Researcher: What surface does the binder cover? The target is a PadR N-terminal domain-containing transcription regulator from Actinomycetes, and the design is a 63-residue minibinder.

Target sequence: MSRSSSTALFRPAAAERRNRQGSPASLSVDSLRVKADALRGHLDALLLATLDGRELHGYAIIEALQLRSGGALDLPTGTVYPALRRLERAGYVRSEWTTVSGRQRRTYQLTSAGRKALSAERAAWREFTTAIEGVLGSGPWPAKA

Starting binder: NKEIKEEIIAILDEELSILAKMKLATKKMKASSDKEKILDRLDKAILKTERAVENLEKEIKNE

Co-folded model of the target and the binder:
């Protein structure tokens, strides 16, 4: 059971009364960021997606998450290795030691169950986002049948 | 004993994630001998930690 966080800055900031808020260099919520809470339930599917048709070591998986999201997602990369272990124990991912650039590294790839789970997640996500865009989108309503 | 080894593995997995983040940040540095030294140390730490996890996994499996 994951712990609910209630410790976000409620003490130190109040004590100072300064308007010391996040720097301009931090990812702006307006343009570059999706909140971590919204993404927390999707980390497993995102990890499966980075391994689609690939065999990657753990660092490369973390790098792929950052690059493919363009830095726009607040991904909990600090939990990637624990998530890979959960997926491996559940049978969606397997790992082995391989030689990469002259060094032995632990690499990960999808199992057949993992590929099926990824396909299902993609289908579900597409259906969900299409429905959401149908209501939240600012374009004209769809043409009548 | 098995439960303790599982707990240690969980901690080592978190450490691996932190080391990987440090490597991502270091790769953004300008090319320099300092950058190469930091990357080398991080790569060695990652490998050592991955091996420690593997050894604990083998111990759990072997009885």

Modeller: It covers a patch of aromatic and charged side chains. The binder's first helix lies across the target's Tyr59, Ile62, Glu63, Tyr81, Pro82 and Arg85, while its second reaches Trp97 and Arg106 on the target's strands. All structures here are computed, so every effect on binding is a prediction rather than a measurement.

Researcher: How should the I9Y variant rank against the starting design?

Modeller: Far below it in predicted binding. Ile9, on the binder's first helix, rests against target Arg85, and with tyrosine there the model finds no reliable placement for the binder. The larger ring may not fit. The starting design remains the current lead.

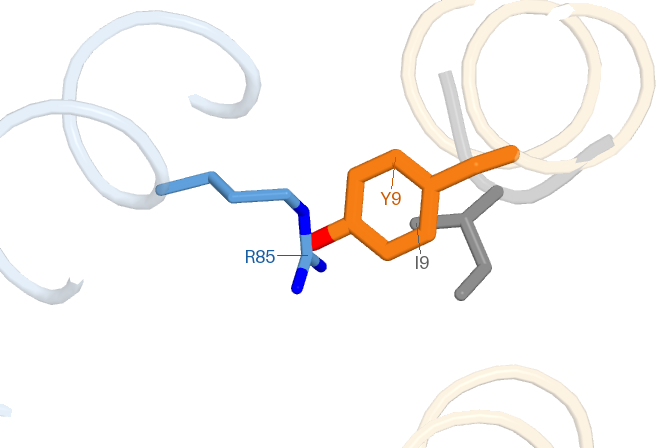
I9Y laid onto the earlier pose near target Arg85, with the old side chain gray, the new one orange and the target's residue blue. The close-ups each come from a single predicted structure, whose polar contacts are dashed; the text follows the consensus of the predictions, so the two can differ.

Researcher: Is binding lost with K23Y?

Modeller: No, it is predicted to improve, and this becomes the current lead. Both side chains lie against target Tyr59, but a ring probably offers a broader, firmer surface than flexible lysine. On the second helix, binder Asp43 also gains salt bridges to target Arg103 and Arg105.

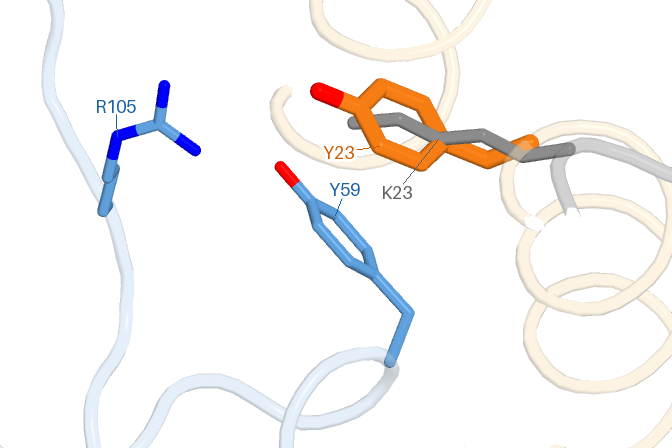
K23Y with target Tyr59 and Arg105.

Researcher: Estimate whether E50R with E57S improves, impairs or maintains binding.

Modeller: The pair likely impairs it severely, leaving no dependable pose. On the binder's second helix, Glu50 touches target Trp97 and Arg106 and hydrogen-bonds to Tyr108. Binder Glu57 forms a salt bridge with that same arginine, though it also sits near target Glu88. Removing both acids and adding a positive charge plausibly repels Arg106, but neither swap can be blamed alone.

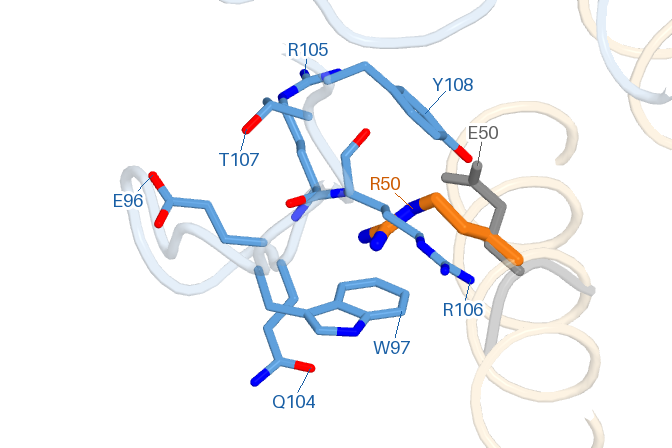
E50R laid onto the earlier pose, with target residues including Trp97, Arg106 and Tyr108.

Researcher: Suppose L24R and D43E are introduced together. What happens to binding?

Modeller: It is predicted to weaken greatly, and no trustworthy complex emerges. In the current lead, Leu24 nestles against target Ile62 and Glu63, while binder Asp43 hydrogen-bonds to target Tyr59 and pairs with Arg103 and Arg105. Arginine may suit the partly nonpolar contact poorly, or the longer glutamate may overshoot its partners. This trial cannot separate the two.

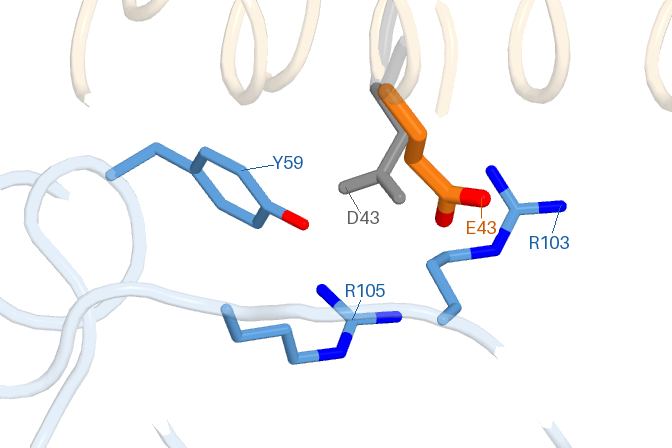
D43E laid onto the earlier pose beside target Tyr59, Arg103 and Arg105.

Researcher: Where does Y23F rank against the current lead?

Modeller: About level in predicted binding, so Tyr23 stays. Phenylalanine meets target Tyr59 as tyrosine does, suggesting that the ring does the useful work and the hydroxyl is dispensable.

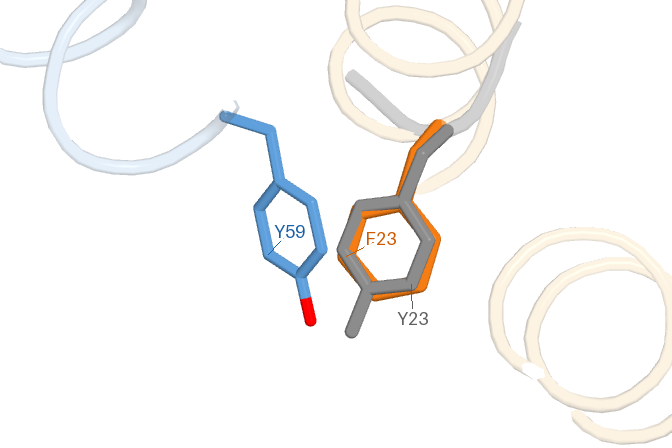
Y23F with target Tyr59.

Researcher: Is binding lost with D43L?

Modeller: Yes, predicted binding declines sharply, and the binder's placement becomes uncertain. Leucine branches much like aspartate, but its side chain can neither hydrogen-bond to target Tyr59 nor balance Arg103 and Arg105. Since this swap comes alone, it points to the importance of those polar interactions.

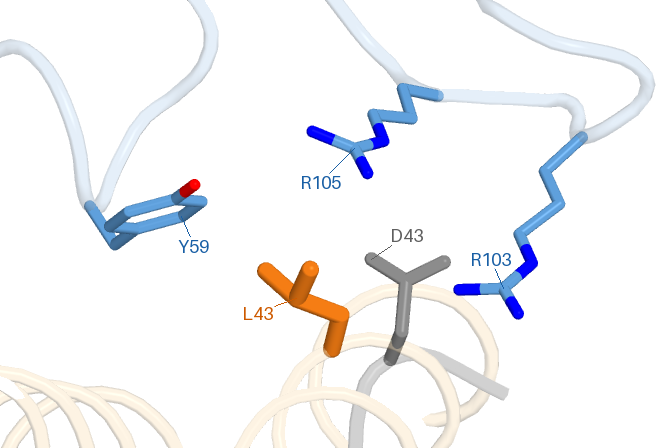
D43L with target Tyr59, Arg103 and Arg105.

Researcher: Does L47K improve, impair or maintain binding?

Modeller: It is expected to impair it. Leu47, on the binder's second helix, leans on target Trp97. Lysine keeps that contact and also reaches target Gln104, so the contacts alone don't explain the decline. A positive charge near this arginine-rich strand may be the cost.

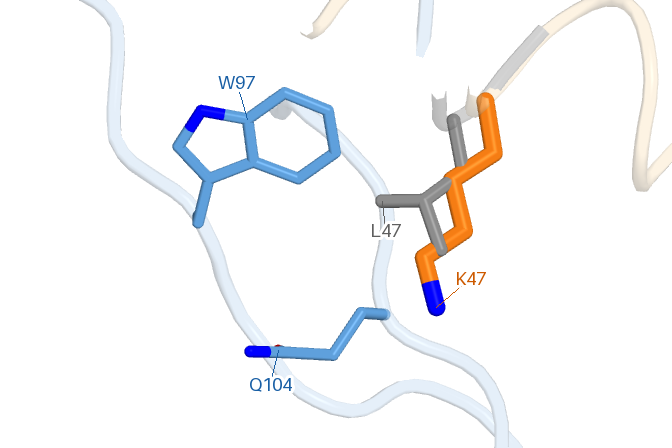
L47K with target Trp97 and Gln104.

Researcher: Suppose the swap is L47I. What happens then?

Modeller: Predicted binding improves greatly, and Ile47 joins Tyr23 in the current lead. The side chain's contact shifts from target Trp97 to Arg103. Binder Lys44 also settles against that arginine, while binder Lys21 loses a hydrogen bond to target Thr77. Isoleucine branches closer to the backbone than leucine, and that shape may fit the strand better without adding charge.

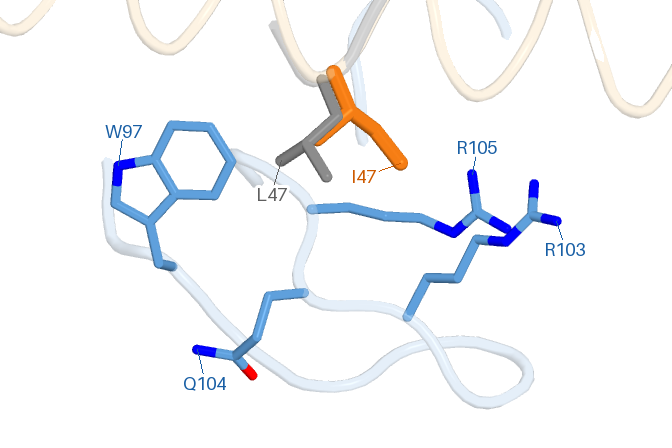
L47I with target Trp97, Arg103, Gln104 and Arg105.

Researcher: How should M29L rank against the current lead?

Modeller: Level with it, by prediction, so the swap is not kept. Position 29 sits in the binder's loop, where neither methionine nor leucine makes lasting contact with the target.

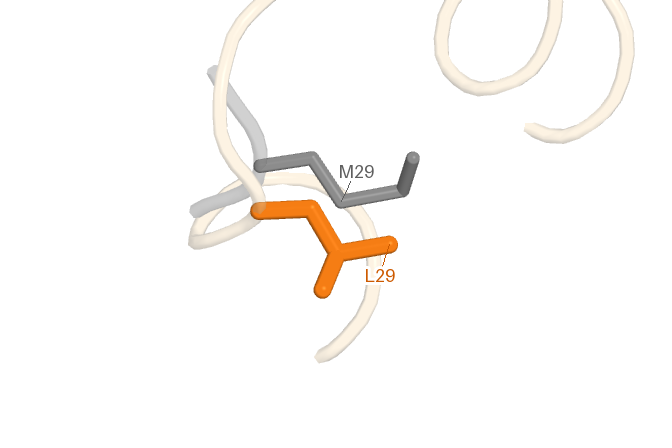
M29L, with no target residue close enough to be drawn.

Researcher: Does D43Q cost any binding?

Modeller: Yes, a great deal in the model. Glutamine retains the hydrogen bond to target Tyr59, and it touches and hydrogen-bonds to Arg103, but both salt bridges disappear. Binder Lys44 also leaves target Arg103, and binder Glu50 loses its packing against target Arg106. Hydrogen bonding apparently cannot replace the negative charge at position 43.

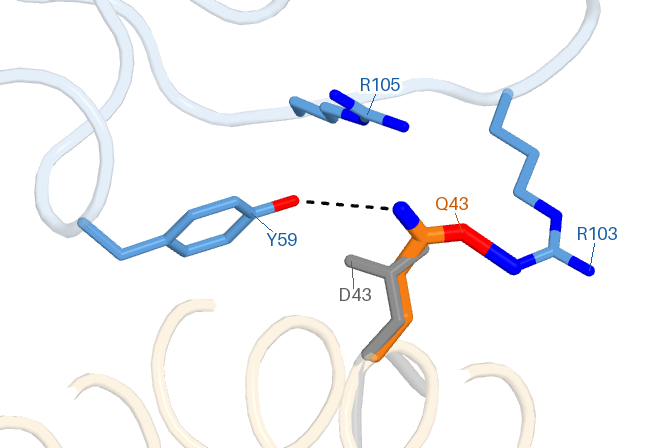
D43Q with target Tyr59, Arg103 and Arg105.

Researcher: Estimate whether E6R improves, impairs or maintains binding.

Modeller: It is predicted to maintain it, and Glu6 stays. This first-helix residue forms a salt bridge with target Arg89 in the starting design, but only grazes it in the current lead. Arginine finds no steady partner. The position seems too peripheral for even a charge reversal to matter.

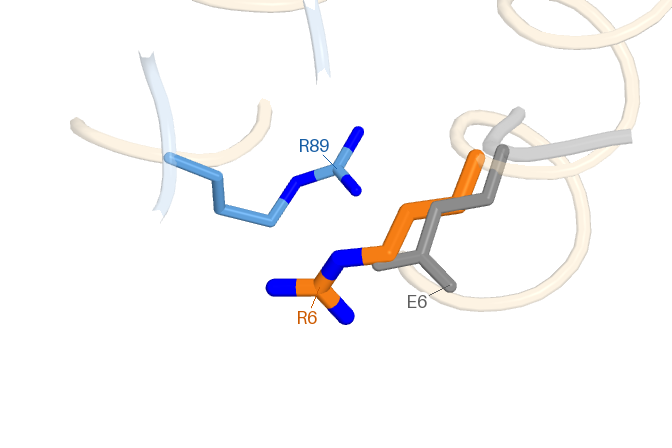
E6R with target Arg89.

Researcher: Suppose Y23R and K44E go in together. How does binding respond?

Modeller: It is expected to weaken greatly. Binder Arg23 still lies against target Tyr59 and adds a salt bridge to Glu63. Binder Lys44 presses against target Arg103 despite their like charges, whereas Glu44 hardly reaches it. Elsewhere, binder Glu57 gains contact with target Arg85, but binder Leu24 and Glu50 lose their packing against target Ile62 and Arg106 respectively, and binder Asp43 loses its hydrogen bond to Tyr59. Better charge matching seems not to repay the lost fit, though either swap could be responsible.

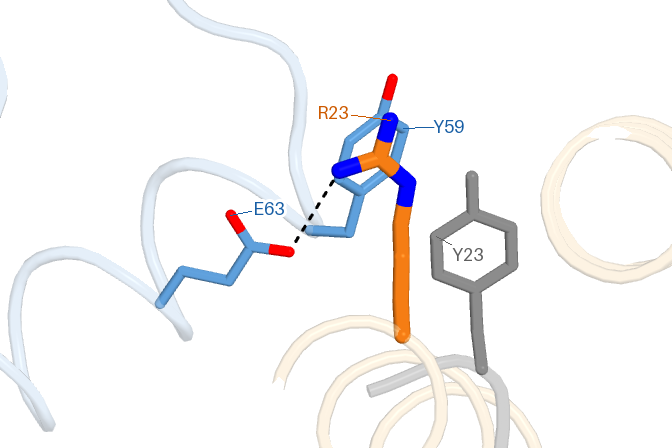
Y23R with target Tyr59 and Glu63.

Researcher: How should a variant with K21Q and E54H rank?

Modeller: Above the current lead in predicted binding, so both swaps carry forward. On the binder's first helix, Lys21 rests on target Thr77, whereas Gln21 hydrogen-bonds to the backbone of target Gly78. On the second, His54 keeps the packing Glu54 has against target Trp97, without its hydrogen bond. Binder Ser17 gains a hydrogen bond to the backbone of target Val80, and binder Ile47 now touches target Arg105. An amide may suit the exposed loop backbone, and a ring the tryptophan, but the credit cannot be divided.

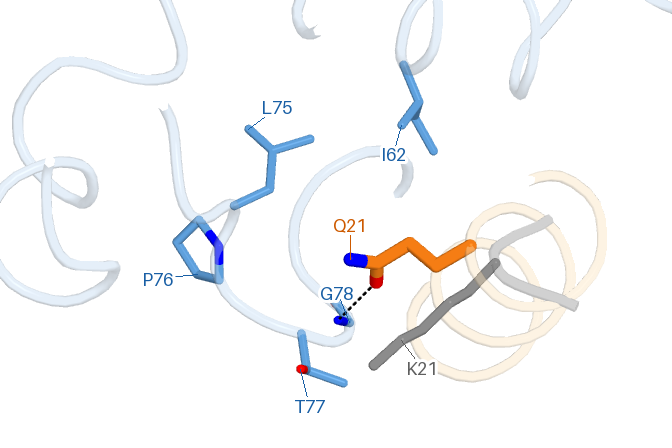
K21Q with target Ile62, Leu75, Pro76, Thr77 and Gly78.

Researcher: Is binding lost with E14Q and E50V?

Modeller: Yes, predicted binding falls steeply, with no convincing docked arrangement. Binder Glu14 only skims target Gly78 and Pro82, while binder Glu50 sits among target Tyr81, Trp97 and Arg106 and hydrogen-bonds to Tyr108. Short, nonpolar valine cannot supply that bond. That makes E50V the likelier cause, though, like E50R, it comes with a second swap.

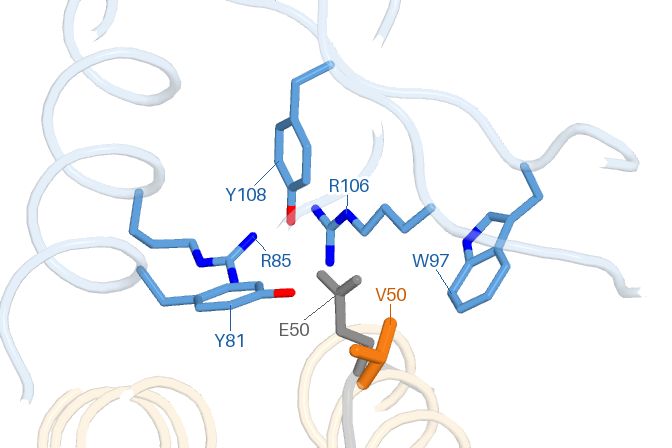
E50V laid onto the earlier pose among target Tyr81, Arg85, Trp97, Arg106 and Tyr108.

Researcher: Would I18V improve, impair or maintain binding?

Modeller: It is expected to maintain it, and Ile18 stays. On the binder's first helix, isoleucine rests against target Thr77, while the smaller valine just brushes Thr77 and Gly78. That packing seems to contribute little.

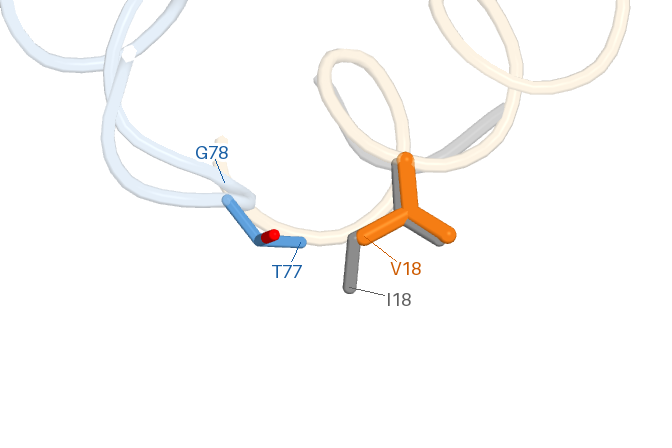
I18V with target Thr77 and Gly78.

Researcher: Suppose Q21K and Y23K are introduced, restoring both starting lysines. What happens?

Modeller: Modelled binding weakens greatly. Binder Lys21 touches target Thr77 in place of the hydrogen bond to Gly78, and binder Lys23 still meets target Tyr59. Binder Asp43 loses its hydrogen bond to that tyrosine, binder Asp40 its salt bridge to target Arg103, and binder Ile18 its contact with Thr77. New contacts, from binder Leu24 to target Gln66 and a hydrogen bond from binder His54 to target Trp97, evidently don't compensate. This fits the earlier preference for a ring at 23, without isolating position 21.

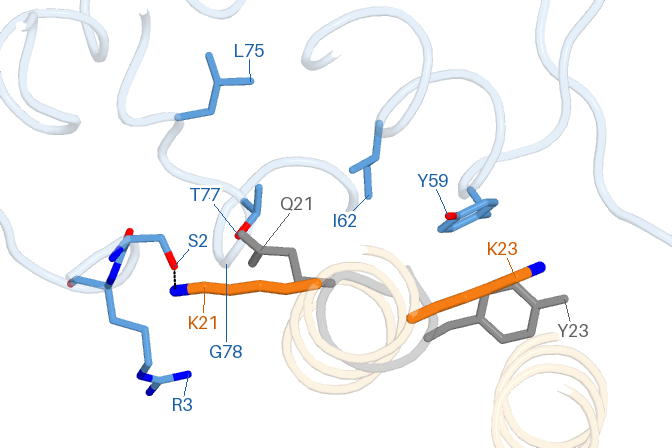
Q21K and Y23K with target residues including Tyr59, Ile62, Thr77 and Gly78.

Researcher: Where does I18L rank against the current lead?

Modeller: About level in the predictions, so it is not adopted. Leucine gives up the contact with target Thr77, and binder Gln21 loses its hydrogen bond to target Gly78. Neither interaction appears essential, which cautions against attributing the earlier paired gain to that bond.

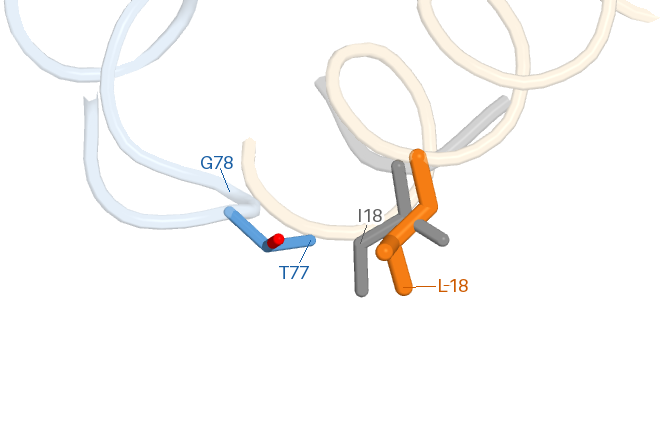
I18L with target Thr77 and Gly78.

Researcher: Which design comes out best overall?

Modeller: The one carrying K21Q, K23Y, L47I and E54H. It is predicted to bind far better than the starting design, and its interface is modelled with confidence.

Final binder: NKEIKEEIIAILDEELSILAQMYLATKKMKASSDKEKILDRLDKAIIKTERAVHNLEKEIKNE

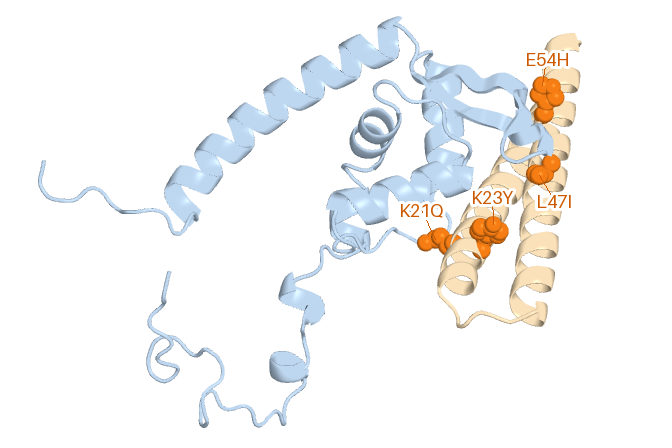
The final complex, with the target pale blue, the binder pale orange and the side chains that differ from the start as orange spheres.

Researcher: What does this target want from a binder?

Modeller: The predictions favor acids facing its arginines. The clearest case is binder Asp43, joining target Tyr59, Arg103 and Arg105. Binder Glu50 also looks important, and possibly Glu57, though their evidence comes from paired swaps. The predictions also favor an aromatic ring at binder position 23 against target Tyr59, isoleucine at 47 against the strand arginines, and Gln21 with His54 as a pair.

In the modelled complex, binder Asp13, Leu16 and Ser17 gather around target Tyr81, binder Ala20, Leu24 and Ile46 surround target Tyr59, and binder Lys27 and Asp40 add salt bridges, although no trial isolates these. Binder positions 6, 18 and 29 tolerate the swaps tried.

The predictions argue against a neutral residue at binder position 43, a bulky tyrosine at 9, lysine at 47, and trading close packing for an appealing charge pair. They favor keeping the acidic network intact and fitting well-shaped aromatic and nonpolar side chains around it.